Fitting a helical minibinder to a tetratricopeptide repeat protein

How do you cover a patch of small and greasy side chains while satisfying the polar and charged groups around it? That is the problem posed by this site on a tetratricopeptide repeat protein from the Alteromonas/Salinimonas group. Our binder has 66 residues and meets it with two helices. Every structure and every change in binding here is predicted, not measured.

The target sequence is: MMKSPALDPKHKQWLQVNPEIARKQRAELHNLAQQYQQAGQPEEAIIQAEKALDTAHAVIVALRNPQTSAQTISEDFIAYAALTIYLASRYAEADRQPAADALYEQNQQQLMALTPLYASEPELATLIHSVVQGLAKQPPANTVPGAAGLH

The starting binder is: MDDDDDDDEAEEALEEAKKEFRKFYKKFLDIARKAKKSGGGGDDEEFVYLFFVLVYKYYLMISLLP

In silico complex, binder last:
Amino acid sequence: MMKSPALDPKHKQWLQVNPEIARKQRAELHNLAQQYQQAGQPEEAIIQAEKALDTAHAVIVALRNPQTSAQTISEDFIAYAALTIYLASRYAEADRQPAADALYEQNQQQLMALTPLYASEPELATLIHSVVQGLAKQPPANTVPGAAGLH
Amino acid sequence: MDDDDDDDEAEEALEEAKKEFRKFYKKFLDIARKAKKSGGGGDDEEFVYLFFVLVYKYYLMISLLP
Repeated sequence: MMKSPALDPKHKQWLQVNPEIARKQRAELHNLAQQYQQAGQPEEAIIQAEKALDTAHAVIVALRNPQTSAQTISEDFIAYAALTIYLASRYAEADRQPAADALYEQNQQQLMALTPLYASEPELATLIHSVVQGLAKQPPANTVPGAAGLH
Repeated sequence: MDDDDDDDEAEEALEEAKKEFRKFYKKFLDIARKAKKSGGGGDDEEFVYLFFVLVYKYYLMISLLP
């Protein structure tokens, strides 16, 4: 059951058709979440990380632009996984392990649903499968190097 | 000494992080392809570790963006 979506649904739809803007926003919000984390504001860090992840989701579900390179598409899936891990670590550090567990489960399912779209591109299909396998091994909060990057 | 010009150091760090990420990304894909072919399916602790290293390198790269 979803509580409150991180992004307004109309804004998320707009990001889907503006993926270059969405990629920039994804990175900016991820970094902003880290800044809040470093400043000792973990609830604000969670809010921004939730928005960043929802932005990353908008990018991977967007209709494919034939001009987008396979490397950029691969980076989009890696960004989605990275934000899944980062946000899950934020939840675990806030004593919200059930939220972390649910996030891993939901985001693995999202990636599996997208895999058939890449059946004719073996390297991308392999990457997406590898990301799903990586997420299936839920790390403890303290074992993700970059996600624990509180100073 | 160089040269602790702040902008030059930041640009060099970003370029190095991009290079490291892309180098590791290609290696990771190659390892993942081999694991899938061997029927391992991303099976062991080594593959999972490499996946998290890839994520860490991506994270480092974006943290250096202006």

We begin with Y59->L/L65->Y, which comes out behind the starting design, our incumbent, in the prediction. Binder position 59 trades the target's H30 for A82, while the new tyrosine settles against target A27 and N31. Binder Y25 also slips off target I78, so the losses may outweigh the gains.

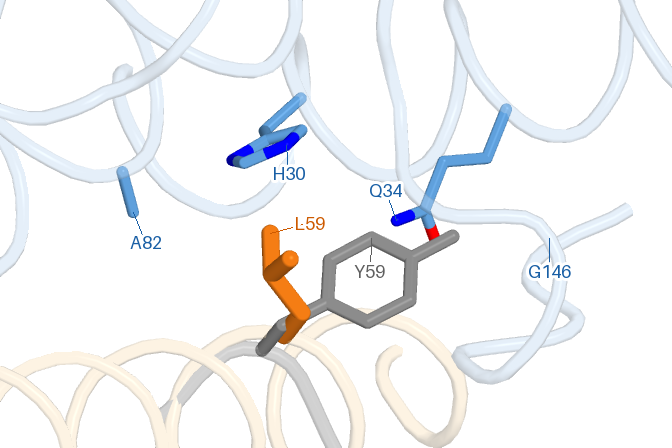
Y59->L near target H30, Q34 and A82, with the old side chain gray, the new one orange and target residues blue. These views use one predicted model apiece and draw its polar contacts as dashes; the discussion ignores those that don't recur across predictions.

The mutant R22->F/F28->H/V55->L comes out far behind. It cannot be placed reliably, so we have only the old contacts: R22 forms a salt bridge with target E75, F28 touches S130, and V55 rests on A82 and I85. Losing the charge pair is one plausible cost.

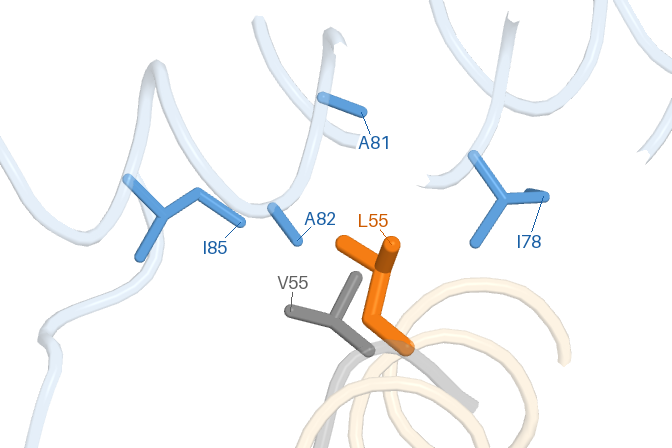
V55->L among target I78, A81, A82 and I85.

F51->N/Y58->F also falls far behind in the prediction, with no dependable binding geometry. Binder F51 normally covers target I85, V131 and G134, and Y58 covers I78, A79 and A82. A small polar amide probably replaces a ring poorly on such a nonpolar surface.

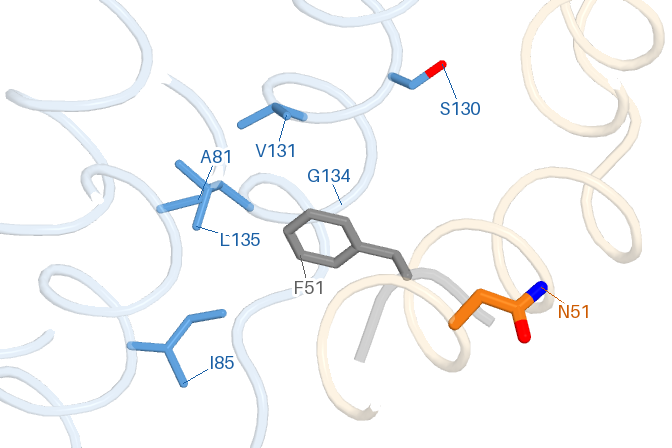
F51->N, laid onto the incumbent's pose, near target I85, V131 and G134.

With Y58->F/Y59->H, we again land far behind, and the docking is uncertain. Binder position 58 loses only a hydroxyl, while the ring facing target H30 becomes smaller and more polar. Either could be responsible.

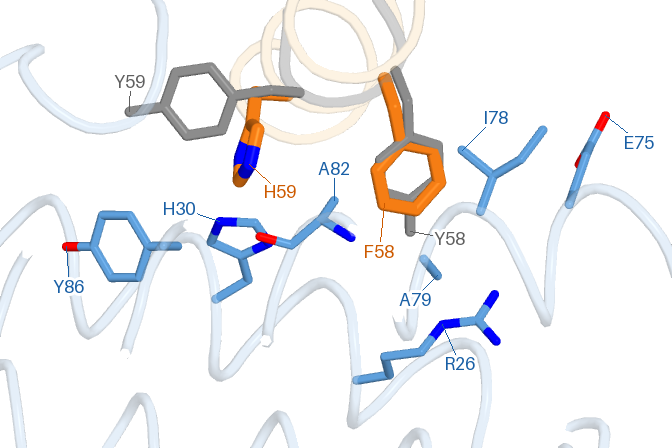
Y58->F/Y59->H, overlaid on the incumbent's pose, beside target H30, I78 and A82.

F21->H/A32->K/K36->R comes out behind. The new lysine hydrogen-bonds to target Q133, and the arginine grazes P122 and T126. But histidine only brushes target E75 and I78, where phenylalanine sits firmly, suggesting that the added contacts do not repay the lost packing.

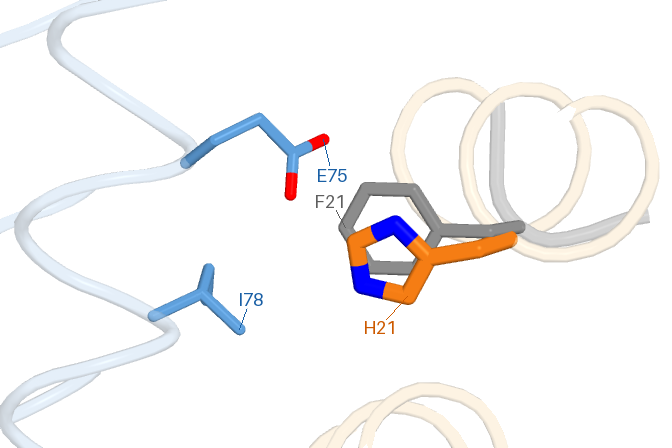
F21->H beside target E75 and I78.

The prediction puts L29->N/Y58->D/I62->M far behind, without a trustworthy complex. In the incumbent, L29 meets target L127, and I62 meets H30. Two nonpolar contacts would now fall to polar groups, and burying aspartate against target I78 and A82 is likely expensive.

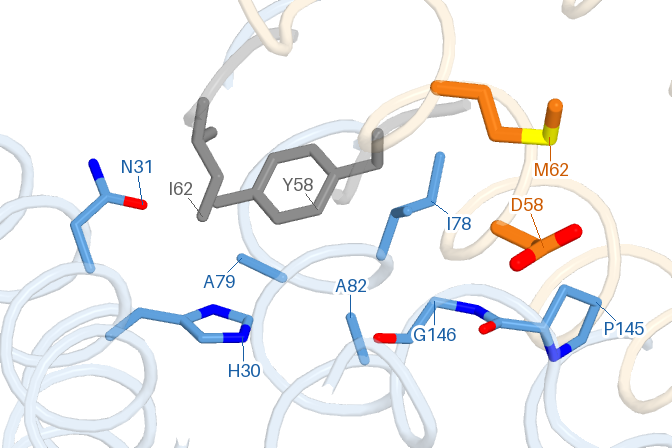
Y58->D/I62->M, superimposed on the incumbent's pose, near target H30, N31, I78 and A82.

F28->D/F51->L/Y59->E comes out far behind too, and its position is unresolved. Rings that touch target S130, I85 and H30 all disappear. Less packing and the cost of stripping water from two carboxylates could both contribute.

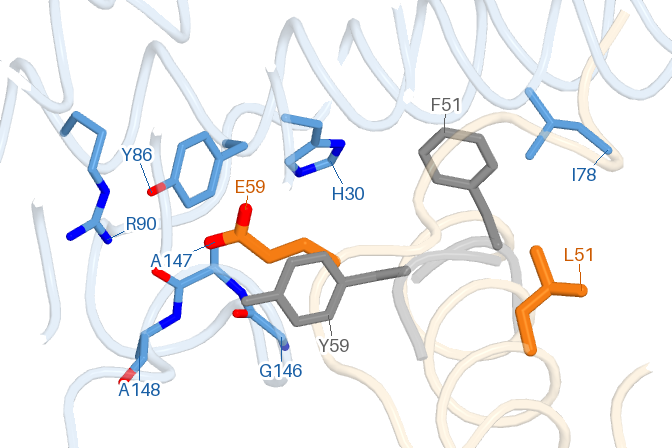
F51->L/Y59->E, laid onto the incumbent's pose, near target H30, I78 and Y86.

For L54->F/Y58->S/Y59->L, the result is again far behind, with no convincing fit. Binder L54 and Y58 share target I78. Enlarging one while shrinking the other may crowd one side of that isoleucine and uncover the other.

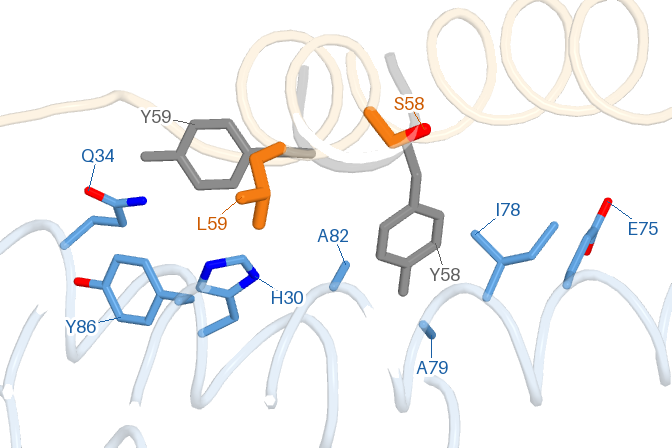
Y58->S/Y59->L near target H30, I78, A79 and A82.

K36->R/F47->A comes out ahead in the prediction. The lysine has no steady partner, whereas arginine lies against target T126 and H129 and hydrogen-bonds to the histidine. Alanine gives up target S130 and Q133, yet binder F28, F51 and F52 pick up target L127, I78 and Q138, respectively. Perhaps removing one ring lets the others settle. We have also seen K36->R in a losing mutant, and neither substitution is tested alone. Both carry forward in the new incumbent.

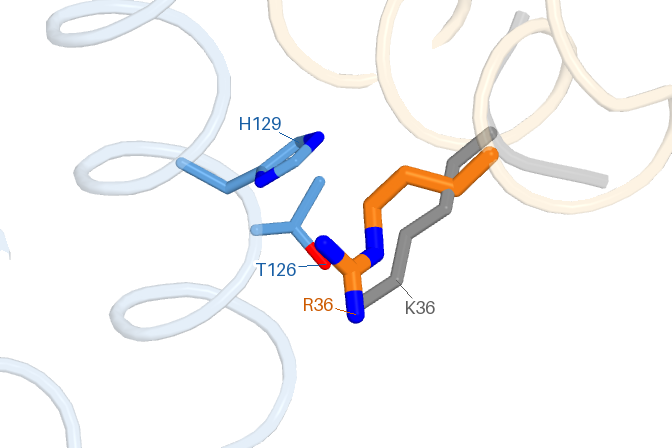
K36->R beside target T126 and H129.

Against that incumbent, L54->F/Y59->F comes out far behind. Binder position 54 still touches target I78. Phenylalanine 59 packs broadly but lacks the hydrogen bond that tyrosine now makes to the backbone of target A82. Binder Y58 also leaves I78, and R36 loses its bond to H129. These losses may matter, though they do not clearly explain so large a drop.

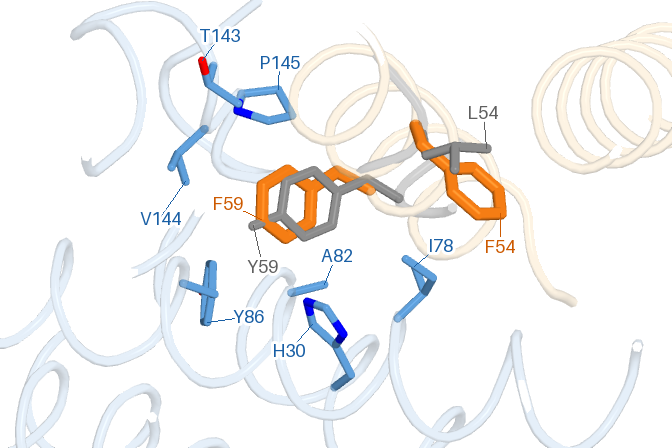
L54->F/Y59->F among target H30, I78, A82, Y86 and V144.

R33->Y/V55->I comes out about level, so the incumbent stays. Binder position 33 exchanges a salt bridge with target E123 for packing on T126, and isoleucine adds target A81 to valine's contacts. Gains and losses may simply cancel.

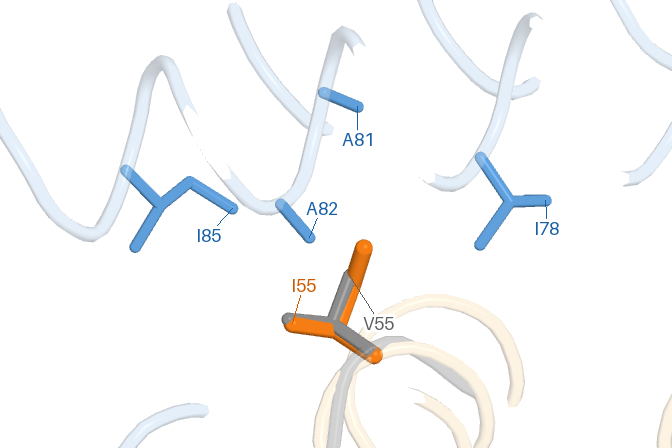
V55->I against target I78, A81, A82 and I85.

The mutant R36->L/V48->Y falls behind in the prediction. Tyrosine keeps target K137 and adds G134, but leucine gives up H129 and scarcely reaches T126. Binder L29 also leaves target L127, so the extra ring apparently cannot offset looser contact along the first helix.

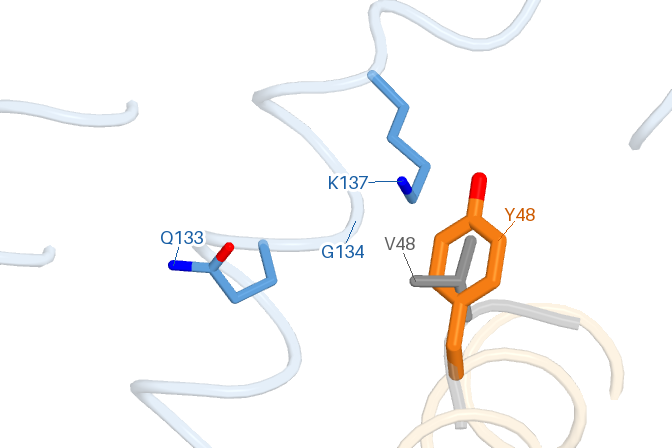
V48->Y beside target Q133, G134 and K137.

F52->L/I62->L likewise comes out behind. Binder position 62 keeps its partners, but position 52, which spans target G134 and Q138 through P140, retains only P139. A broad ring probably covers that loop better than leucine can.

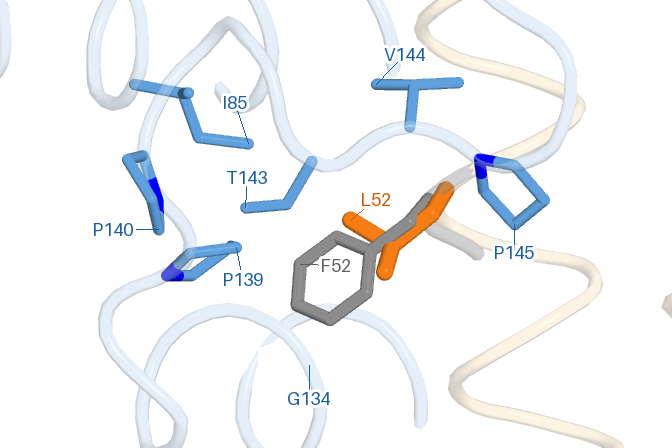
F52->L near target G134, P139 and P140.

F21->Q/F51->H ends up far behind, with no reliable placement. Both original rings touch target I78, and F51 also reaches A81, I85 and V131. Polar replacements presumably suit this greasy surface poorly.

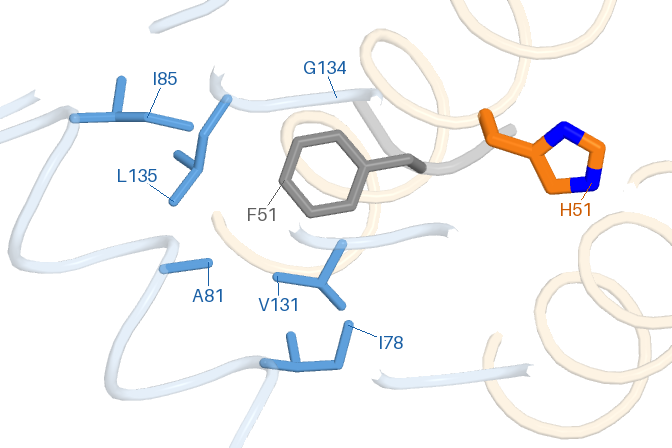
F51->H, overlaid on the incumbent's pose, among target I78, I85, V131 and G134.

The prediction leaves F28->Q/Y58->L/I62->M far behind, and how it would bind is unclear. The binder loses rings over target L127 and over I78, A79 and A82. Leucine may be greasy enough for position 58 yet poorly shaped, though its companion substitutions prevent a firm conclusion.

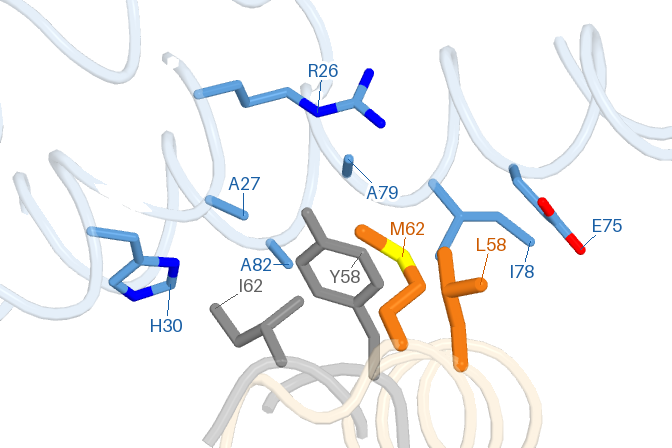
Y58->L/I62->M near target A27, H30, I78 and A82.

Y25->M/L29->R/Y59->N comes out ahead in the prediction, and all three substitutions are kept. Methionine gives up tyrosine's hydrogen bond to target S74 but lies along S74, E75 and I78. Where leucine touches target E123 and L127, arginine stretches across A70, Q71 and S74 and pairs its charge with E123. Asparagine abandons tyrosine's packing and its bond to target A82, hydrogen-bonding instead to H30, with a backbone hydrogen bond to Q34.

The whole binder shifts as well: its F28 gains target I78 and V131, while its R36 leaves H129. Better polar pairing around a reseated nonpolar center is a reasonable reading, but we cannot divide the credit.

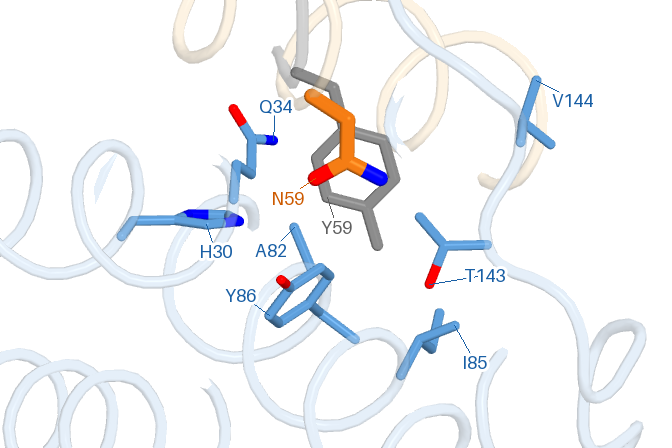
Y59->N near target H30, Q34 and A82.

This gives us the best design, Y25->M/L29->R/K36->R/F47->A/Y59->N, which comes out far ahead of the start in predicted binding and has a confidently modelled interface.

Its sequence is: MDDDDDDDEAEEALEEAKKEFRKFMKKFRDIARKARKSGGGGDDEEAVYLFFVLVYKYNLMISLLP

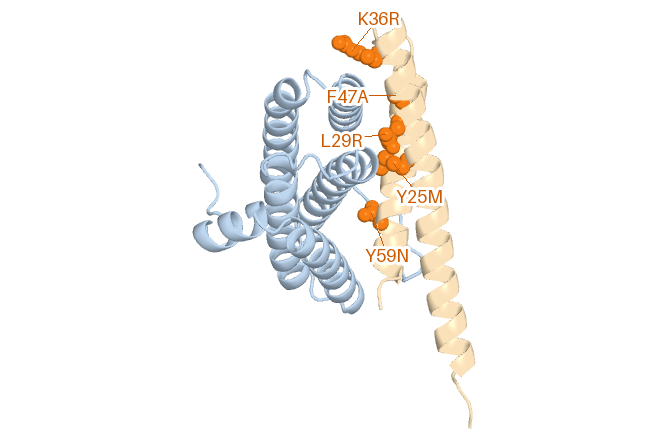
The whole final complex, with the target pale blue, the binder pale orange and side chains that differ from the start as orange spheres.

So what does this target want? The predictions favor a nonpolar, largely aromatic center. Binder F21, F28 and F51 surround target I78, helped by M25 and L54, and F51 extends to I85 and V131. Binder Y58 covers target A79 and A82, V55 sits on A82 and I85, where isoleucine appears tolerable, and F52 covers the loop at P139.

Around that center, they favor a combination of arginine at binder position 29 facing target E123, asparagine at 59 facing H30, and I62 lying beside N31. Arginine at 36 is favored together with a small residue at 47, although its bond to target H129 is absent from the best design.

They disfavor mutants that replace the binder's rings at 21, 28, 51, 52 or 58, especially with polar groups, or that enlarge 54 to phenylalanine. Those warnings all come from combined substitutions, so they speak most strongly as a pattern: keep the central rings, and put polar groups where the target offers them a partner.